Designing an antibody Fv against a CheY-like chemotaxis protein

The target is a CheY-like chemotaxis protein from Leeuwenhoekiella, possibly a single domain of it. The site spans two helical stretches in its C-terminal half and the neighbouring loops.

Target sequence: MPETPTTLSVLAVDDNKLNLILLSQLLKLLGLSSDLAYSGAEAIEKAKFNDYQVIFMDIHMPEIDGFMATQEIRKYNQDVLIFALSADTTKPAIQKGLKSGMNAYLSKPITKDRLVAVLKEYLGDAIISLSA

Starting antibody: VH: EVQLVESGGGLIQPGGSLRLSCAASGFTSRSGSMSWVRQAPGKGLEWVSVILPLSSTNYADSVKGRFTISRDNSKNTLYLQMSSLRAEDTAVYYCARRLQIALAYWGQGTMVTVSS VL: DIQMTQSPFTLSASVGDRVTITCRASQSVDDFLNWYQQKPGKAPKLLIYATDNLHSGVPSRFSGSESGTDFTLTISSLQPEDFATYYCQQYSRNRFTFGQGTKVEIK

Predicted complex (target, then binder):
């Protein structure tokens, strides 16, 4: 018996509109849609009132950065997958991401292949079927 | 509160089959993976299998081809179907749930004994 | 399977002692190493995730660190409730590989 069709609840967070458009387009190629947040504060609010399975979290945002937003979300949701997006892939930055509660730390620019790989790793091969 | 309760253990002869269950409750999200971990008497912990949110699976080499992990989301229940059982499969079997990158939630285990 | 080499296998200590347990991991880009505590007849409990992050409710006397491929769990001042078996565990690509365990005993 096949599993029900996958409707993955996704939030994409970045203060740069172009970055969100690009990520949304890549997600659409996989048959996925996402809610958008343009700040850390908006991300915290949306994650509080919606049951997302995956959050793509930009790190460098004004006021509330991705690390702080993740820490706030983890206070009430220990299970949601939070993937960092950043140009800074140094070991200290990655460790800070993990300490804040992130599941993975992805480099910008994100590619379709990298996006498929991380979703497959944490959610399973059905992501590939959706994209085919 | 997350709770995990295993059942279905018992005594079985080598070559036999047994199905373990893990009843889960208290989850607030559909993003976590579920695992089986076993512990032979007097021995350490050995990861056995994982099932991911979209039902992809992975297995330890020692059980691959003999064990099948599955779940029934309508019952919020995880299963481990074991076949071709061997004496070295004798262990307490735990179900566990991943939180972030670690197994944060564990059941109390069910004992499987494979003996002639 | 990936192997984790944990030492010592058994450690005798007194209340108040500083205790150090070492785990050597197979090389991994991610270096996601976790520590668990298990008391007899009980399920394991998560202590530390991702090398040095204390799980909720874990006392601050527990700490983790790494040097190269060696990972260390330290108990700064051993308490009566800390006599238990400790396991390291590597997480990579949804596989969990445990060390052999270290039993911390009274003495």
């Amino acid at each position: 018996m096949p599993e029900t069709p996958t409707t993955l609840s996704v939030l994409a967070v970045d203060d740069n509109k172009l970055n969100l458009i690009l990520l949304s387009q890549l997600l659409k190629l996989l048959g996925l849609s996402s809610d958008l947040a343009y700040s850390g504060a908006e991300a915290i609010e949306k994650a509080k009132f919606n049951d997302y399975q995956v959050i793509f979290m930009d790190i460098h945002m004004p006021e509330i950065d991705g690390f702080m937003a993740t820490q706030e979300i983890r206070k009430y949701n220990q299970d949601v997958l939070i993937f960092a997006l950043s140009a800074d892939t140094t070991k200290p930055a990655i460790q800070k991401g993990l300490k804040s509660g992130m599941n993975a730390y992805l480099s910008k620019p994100i590619t379709k292949d990298r996006l498929v790989a991380v979703l497959k790793e944490y959610l399973g091969d059905a992501i590939i079927s959706l994209s085919a | 509160e997350v709770q995990l309760v295993e059942s279905g253990g018992g005594l079985i002869q080598p070559g036999g089959s047994l199905r373990l269950s893990c009843a889960a409750s208290g989850f607030t999200s559909r993003s976590g993976s579920m695992s089986w971990v076993r512990q032979a008497p007097g021995k350490g912990l050995e990861w056995v299998s994982v099932i991911l949110p979209l039902s992809s699976t992975n297995y330890a080499d020692s059980v691959k081809g003999r064990f099948t992990i599955s779940r029934d989301n309508s019952k919020n229940t995880l299963y481990l179907q074991m076949s071709s059982l061997r004496a070295e499969d004798t262990a307490v079997y735990y179900c566990a749930r991943r939180l972030q990158i670690a197994l944060a939630y564990w059941g109390q285990g069910t004992m499987v004994t494979v003996s002639s | 399977d990936i192997q984790m080499t944990q030492s010592p296998f058994t450690l005798s200590a007194s209340v108040g002692d500083r205790v150090t347990i070492t785990c050597r991991a197979s090389q991994s880009v991610d270096d996601f190493l976790n520590w668990y505590q298990q008391k007899p007849g009980k399920a394991p409990k998560l202590l530390i995730y991702a090398t040095d992050n204390l799980h909720s409710g874990v006392p601050s006397r527990f700490s983790g660190s790494e040097s190269g491929t060696d990972f260390t769990l330290t108990i700064s001042s051993l308490q009566p409730e800390d006599f238990a078996t400790y396991y390291c565990q590597q997480y990579s690509r949804n596989r969990f590989t445990f060390g052999q365990g270290t039993k911390v005993e009274i003495k």

Heavy- and light-chain residues carry H: and L: and are numbered sequentially along each chain; residues without a prefix are the target's. All structures and outcomes here are computed, so real binding may differ.

At the start, the heavy chain meets the loop residues D51, Q53 and D79 and the helical stretch around L123, while the light chain reaches K91, L98, K99 and E121. Each candidate is compared with the template, the best design so far.

1. What happens with H:S56D in CDR-H2 and L:Y49E in the light framework? Predicted binding is improved, and this candidate becomes the template. H:S56 rests only against G124, whereas the aspartate also touches D125 and hydrogen-bonds to its backbone, which may outweigh having like charges close together. L:E49 gives up the tyrosine's faint contact with L98 and K99, and the backbone of L:A50 gains a hydrogen bond to Q95.

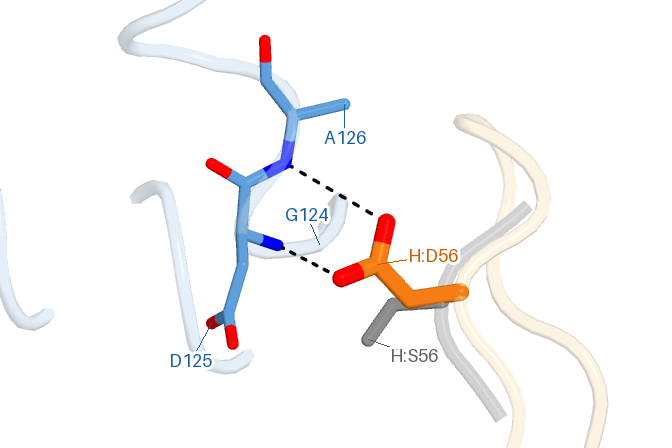
H:S56D beside G124, D125 and A126, with the old side chain gray, the new one orange and target residues blue. Throughout, dashed lines are the polar contacts of just the one model drawn; some don't hold up in repeat predictions, and the text doesn't count them.

2. How does H:S31F in CDR-H1 fare together with the reversion H:D56S? The candidate ranks far lower. H:S31 hydrogen-bonds to the Q53 backbone and nestles against V80 and L81, but phenylalanine has no hydroxyl and only leans on Q53. H:S56 loses the hold on D125, and H:R30 its hydrogen bond to Q53. These lost polar contacts plausibly add up.

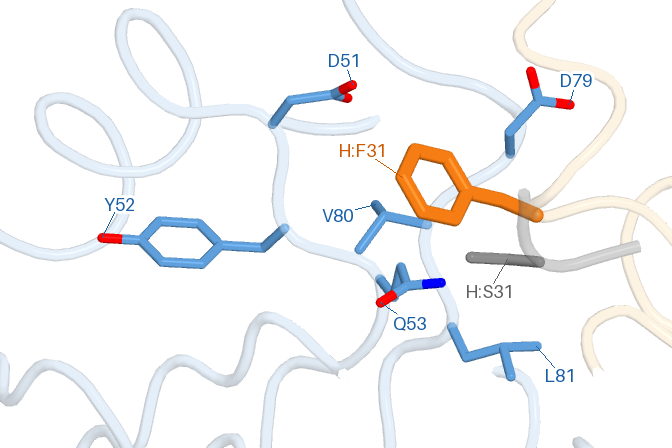
H:S31F near Q53, D79, V80 and L81.

3. What if H:S31F is paired with H:P53R in CDR-H2? Predicted binding is sharply reduced. The phenylalanine now lies against P5, and H:R30 again loses its bond to Q53. The arginine keeps the proline's L123 contact, adds L81 and bonds to the D79 backbone, as do the backbones of H:T28 and H:S29 to D79. Such gains do not explain the drop; losing the rigid proline may matter.

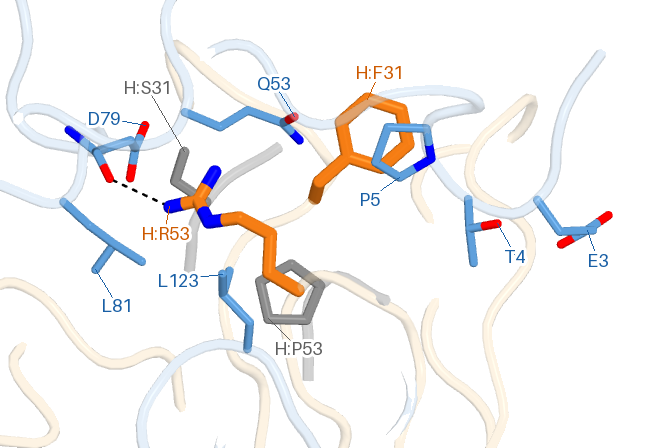
H:S31F and H:P53R near P5, Q53, D79, L81 and L123, with the old binder laid onto the new pose.

4. And if H:S31F comes with the reversion L:E49Y and with L:N53I in CDR-L2? This candidate ranks higher, and all three substitutions enter the template. L:N53 touches only K99, while isoleucine spreads across Q95, L98 and K99, a helix face whose leucine and long side-chain stems suit a nonpolar partner. L:Y49 grazes L98 and K99 again, H:F31 leans on Q53, and the H:T28 and H:S29 backbones bond to D79. Since H:S31F also appears in much poorer candidates, the isoleucine is a plausible but unproven source of the gain.

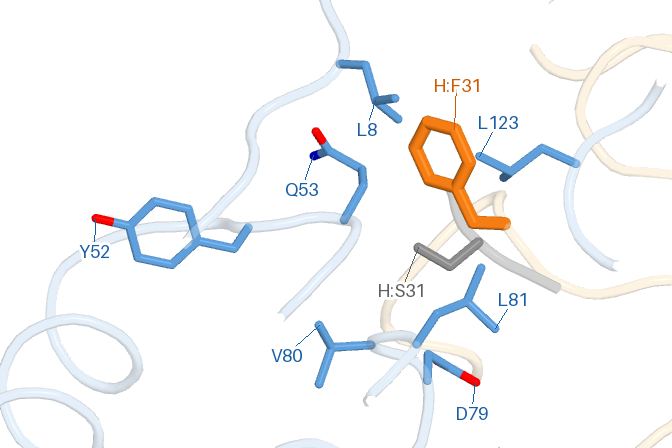
H:S31F near Q53, D79, V80, L81 and L123.

5. What follows from combining H:F31S, H:D56S and L:I53F? Predicted binding is greatly reduced. H:S31 recovers its bond to the Q53 backbone and its fit against V80 and L81, but H:S56 lets go of D125. L:F53 reaches only K99, L:A50 and L:D52 lose their bonds to Q95, and the H:S29 backbone releases D79. A rigid ring may fit the helix face less well than isoleucine.

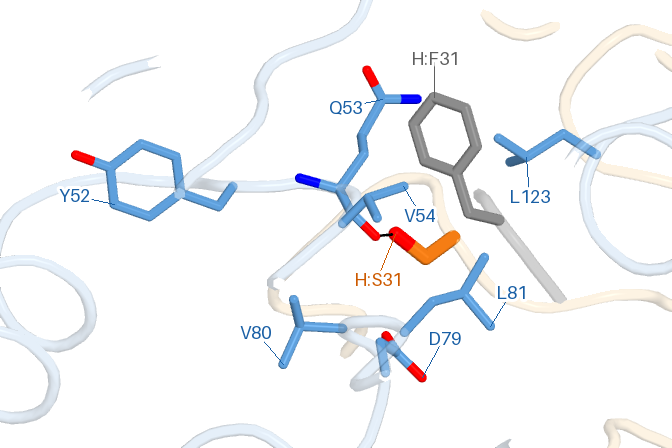
H:F31S near Q53, V54, D79, V80 and L81.

6. How does L:I53F do alongside L:N94D in CDR-L3? It ranks far lower, and the model cannot place the antibody reliably, so the new contacts are unknown. In the template, L:I53 covers the helix around L98 and L:N94 hydrogen-bonds to the E121 backbone. Aspartate cannot donate that bond and would bring negative charge toward a glutamate, which may compound a poor fit of the ring.

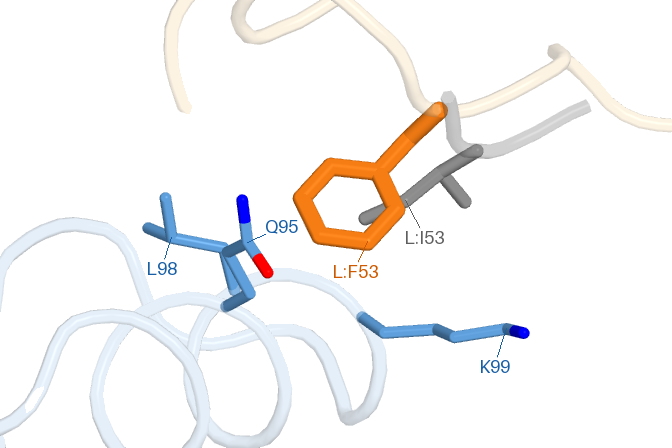
L:I53F with Q95, L98 and K99.

7. What do H:F31S and, in CDR-H2, H:L54G do together? Predicted binding is reduced. H:G54 keeps the main-chain hydrogen bond with L123 but has no side chain to replace the leucine's packing on L123, A126 and I127, a likely cost on this nonpolar patch. H:S31 bonds to the Q53 backbone and to D79, while the H:T28 and H:S29 backbones release D79 and L:F32 leaves K91.

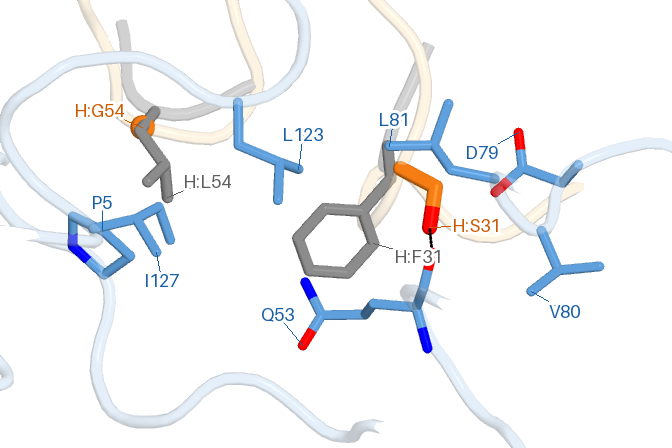
H:F31S and H:L54G near Q53, D79, L81, L123 and I127.

8. Where do H:F31N, H:L52Q and H:D56R lead? The candidate ranks far lower, with no dependable pose to inspect. The template has H:F31 on Q53, H:L52 on L123 and H:D56 bonded to the D125 backbone. Arginine might seem the natural partner for D125, but it cannot accept a backbone hydrogen bond as aspartate can, and glutamine is a polar match for L123. The individual effects cannot be separated.

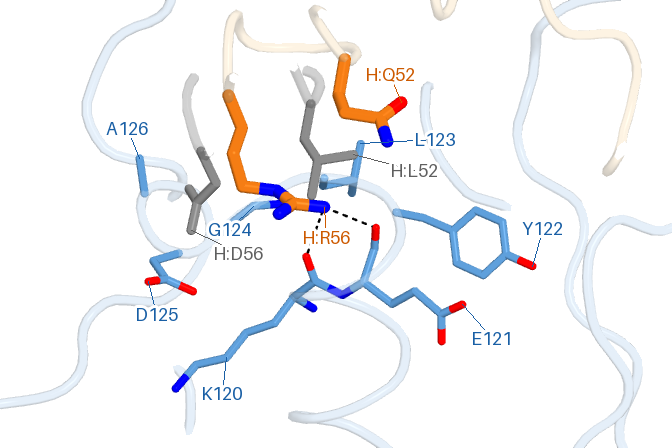
H:D56R and H:L52Q near L123, G124, D125 and A126.

9. What about L:F32L in CDR-L1 with L:I53Q? Predicted binding is much reduced. The phenylalanine spans K91, I94 and L98, but the smaller leucine reaches only L98, and L:Q53 retains only K99. L:D52 gains a salt bridge with K99, while both it and L:A50 lose their bonds to Q95. The new charge pair apparently cannot make up for the uncovered helix face.

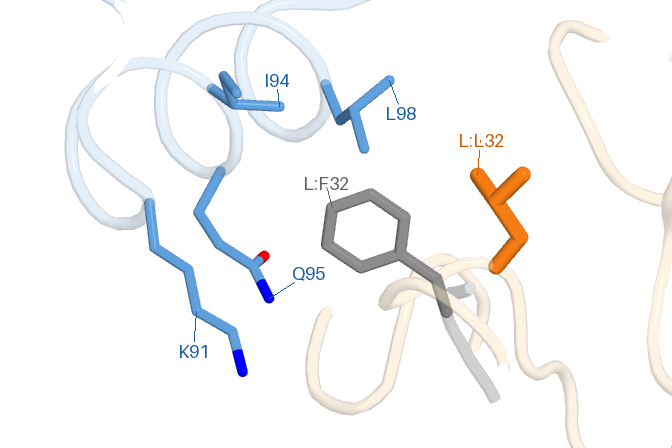
L:F32L against K91, I94, Q95 and L98.

10. What comes of L:D52S in CDR-L2 and L:S92Y in CDR-L3? Predicted binding is improved, and both are carried into the template. Serine hydrogen-bonds to Q95 just as the aspartate does, so that contact needs no charge. Neither serine nor tyrosine at L:92 makes lasting contact with the target. The contacts leave this gain unexplained.

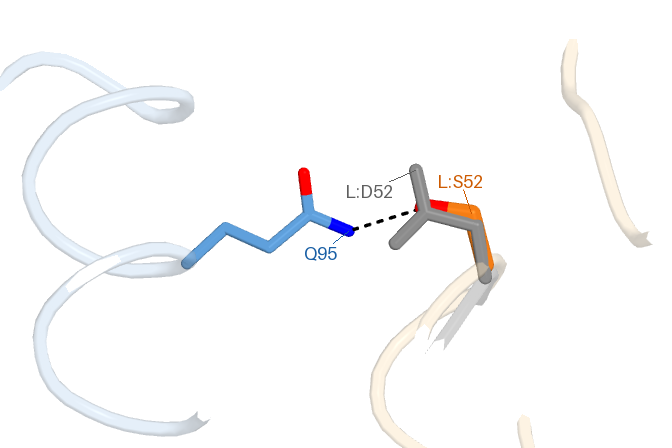
L:D52S beside Q95.

11. How do H:S55G in CDR-H2, H:L99K in CDR-H3 and L:F96Y in CDR-L3 compare? Predicted binding is essentially unchanged, and the template stays. H:K99 hydrogen-bonds to Q78, which the leucine only grazes, and H:R98 gains a salt bridge with E121. H:G55 brushes L123, where the serine has no stable contact, and L:96 stays off the target. The new polar bonds may merely replace bonds to water.

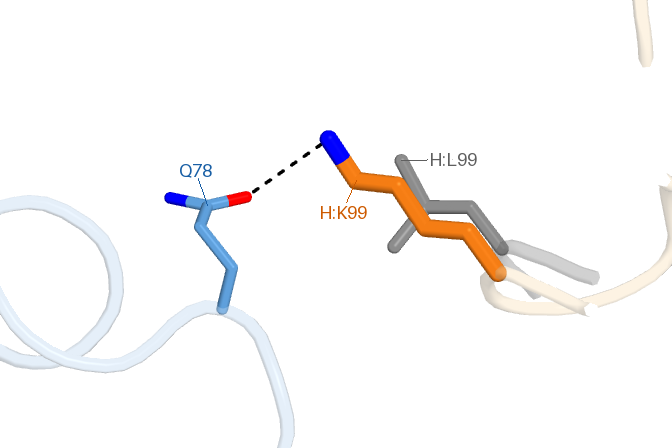
H:L99K beside Q78.

12. What is the effect of H:P53M with H:R98H in CDR-H3? The candidate ranks lower. Methionine extends the proline's L123 contact to Q53 and L81, but the shorter histidine loses the arginine's packing on Y122. H:L54 picks up L8 and H:N73 bonds to the E3 backbone, yet the H:L54 main-chain bond with L123 and the L:Y91 bond to E121 disappear. The grip on E121 through L123 seems worth more than the additions.

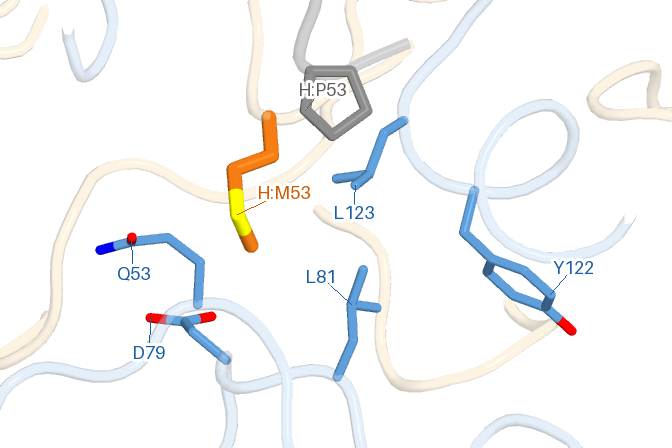
H:P53M near Q53, D79, L81, Y122 and L123.

13. What do H:S55G and H:L99K give without L:F96Y? Again the candidate ranks about level with the template, which is kept. H:G55 brushes L123 and H:K99 bonds to Q78 as before, though the H:R98 salt bridge is not gained. Comparison with candidate 11 suggests that L:F96Y makes little difference.

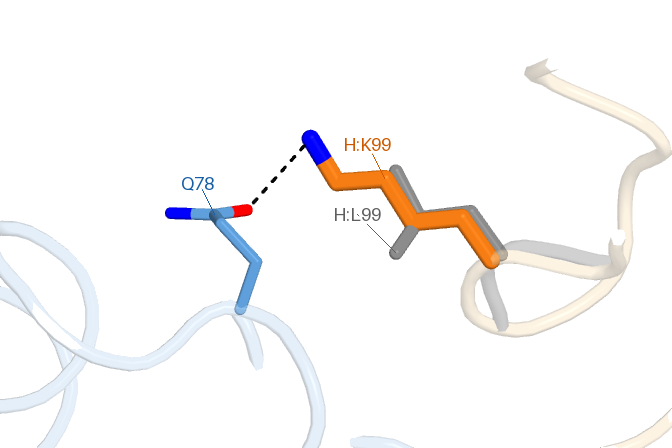
H:L99K with Q78.

14. How does CDR-H2 respond to H:L52G and H:L54F? Predicted binding is strongly reduced, and the pose shifts. Glycine removes the H:L52 contact with L123. H:F54 touches L8, L123 and I127 but loses A126 and the main-chain bond with L123, while H:D56 loses its bond to D125 and the H:T28 backbone its bond to D79. Removing bulk at one position and adding it at another probably unseats the loop.

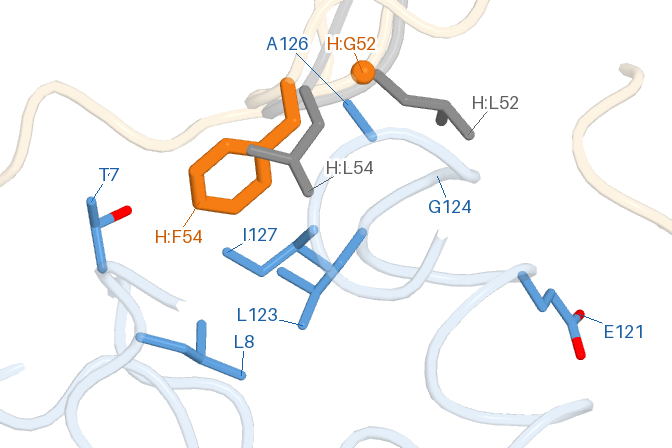
H:L54F and H:L52G near L8, L123, G124, A126 and I127.

15. What results from H:F27Y in CDR-H1 and L:N94Y? Predicted binding is reduced. Either ring at H:27 only skims D79. L:Y94 trades the asparagine's bond to the E121 backbone for bonds to the K120 backbone and D125, and rests on K120 and E121. H:D56 gains a bond to the A126 backbone and H:L99 settles on Q78, but hydrogen bonds from H:T28 to D79 and L:D31 to K91 vanish. This mixed exchange offers no clear explanation.

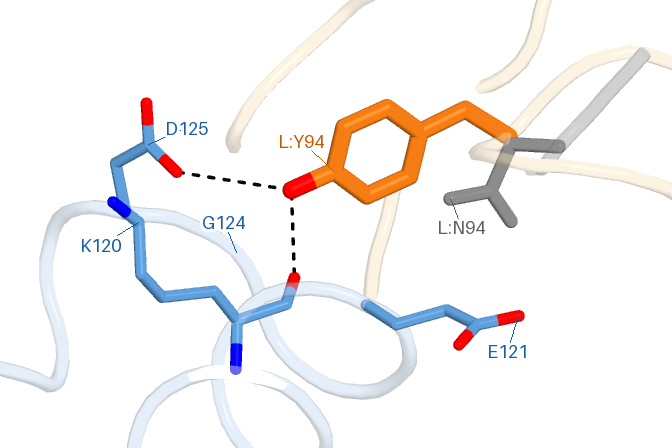
L:N94Y near K120, E121, G124 and D125.

16. What happens with H:L54Y, H:R98K and L:I53V? The candidate ranks far lower. H:Y54 keeps the main-chain bond and its contacts with L123 and I127, exchanging A126 for L8 and a hydrogen bond to Q53. H:K98 only grazes Y122, and L:V53 retreats from Q95 and L98 to K99 alone. Lysine lacks arginine's flat end and valine is a carbon shorter than isoleucine, so even these conservative changes may sacrifice useful packing.

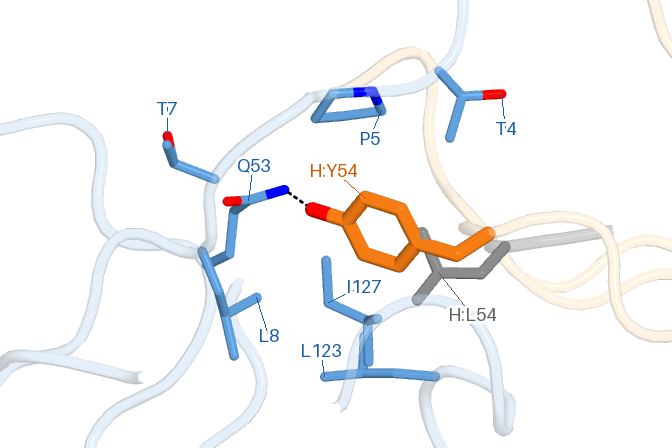
H:L54Y near L8, Q53, L123 and I127.

17. How do H:L54T and L:I53L fare? Predicted binding is reduced, although the contacts largely survive. H:T54 keeps the main-chain bond and still meets L123, A126 and I127, adding G124 and a side-chain bond to the L123 backbone. L:L53 covers Q95, L98 and K99 as isoleucine does. The contacts do not account for the loss, though threonine offers less nonpolar surface and leucine has a different shape.

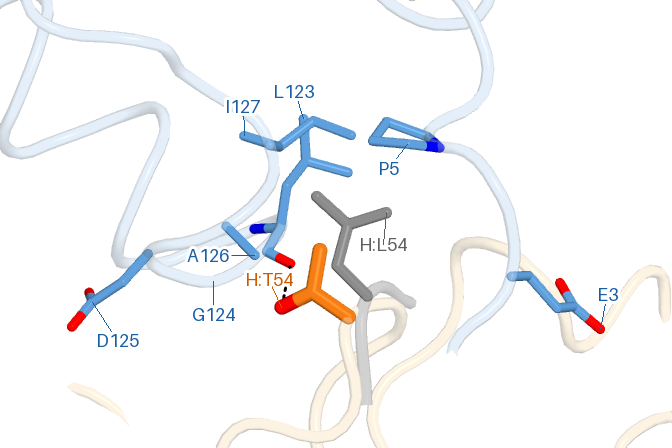
H:L54T near L123, G124, A126 and I127.

Candidate 10 is the best overall. It ranks far higher than the start and has a confidently predicted interface, carrying H:S31F, H:S56D, L:D52S, L:N53I and L:S92Y.

Final antibody: VH: EVQLVESGGGLIQPGGSLRLSCAASGFTSRFGSMSWVRQAPGKGLEWVSVILPLSDTNYADSVKGRFTISRDNSKNTLYLQMSSLRAEDTAVYYCARRLQIALAYWGQGTMVTVSS VL: DIQMTQSPFTLSASVGDRVTITCRASQSVDDFLNWYQQKPGKAPKLLIYATSILHSGVPSRFSGSESGTDFTLTISSLQPEDFATYYCQQYYRNRFTFGQGTKVEIK

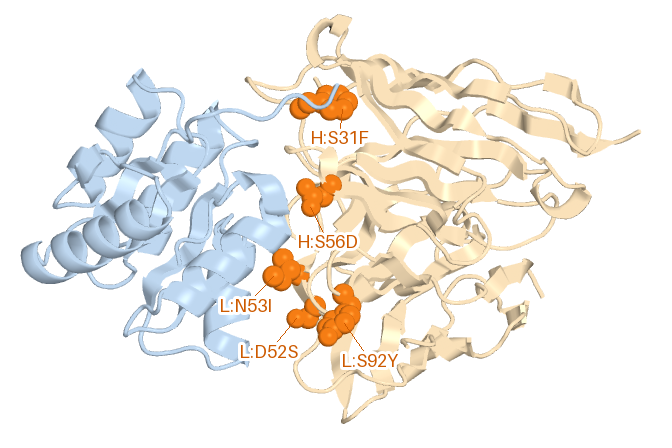
The whole final complex, with the target pale blue, the binder pale orange and side chains that differ from the start as orange spheres.

What does this target want from a binder? Because substitutions come in groups, the lessons for single positions are inferences. On the helix from K91 to K99, the predictions favor close nonpolar cover: an aromatic ring at L:32 and isoleucine at L:53. Around these, L:S52 and the L:A50 backbone bond to Q95, L:E66 pairs with K91, and H:Q100 bonds to the backbones of L98 and M102.

From E121 to I127, they favor leucines at H:52 and H:54 and proline at H:53 against L123, with the H:L54 main-chain bond intact. Aspartate at H:56 meets the D125 backbone, arginine at H:98 lies on Y122, and L:Y91 and L:N94 bond to E121. The acidic loop residues take polar partners, H:R97 and H:T28 for D79 and H:S29 for D51. The case for H:F31 and L:Y92 is less clear, since neither is a steady contact in the final model.

The predictions argue against shrinking the side chains that pack on these helices, placing rings at H:54 or L:53, and giving up the backbone bonds to E121, L123 and D125. Extra contacts at Q78, L8 or K120 come with no predicted gain.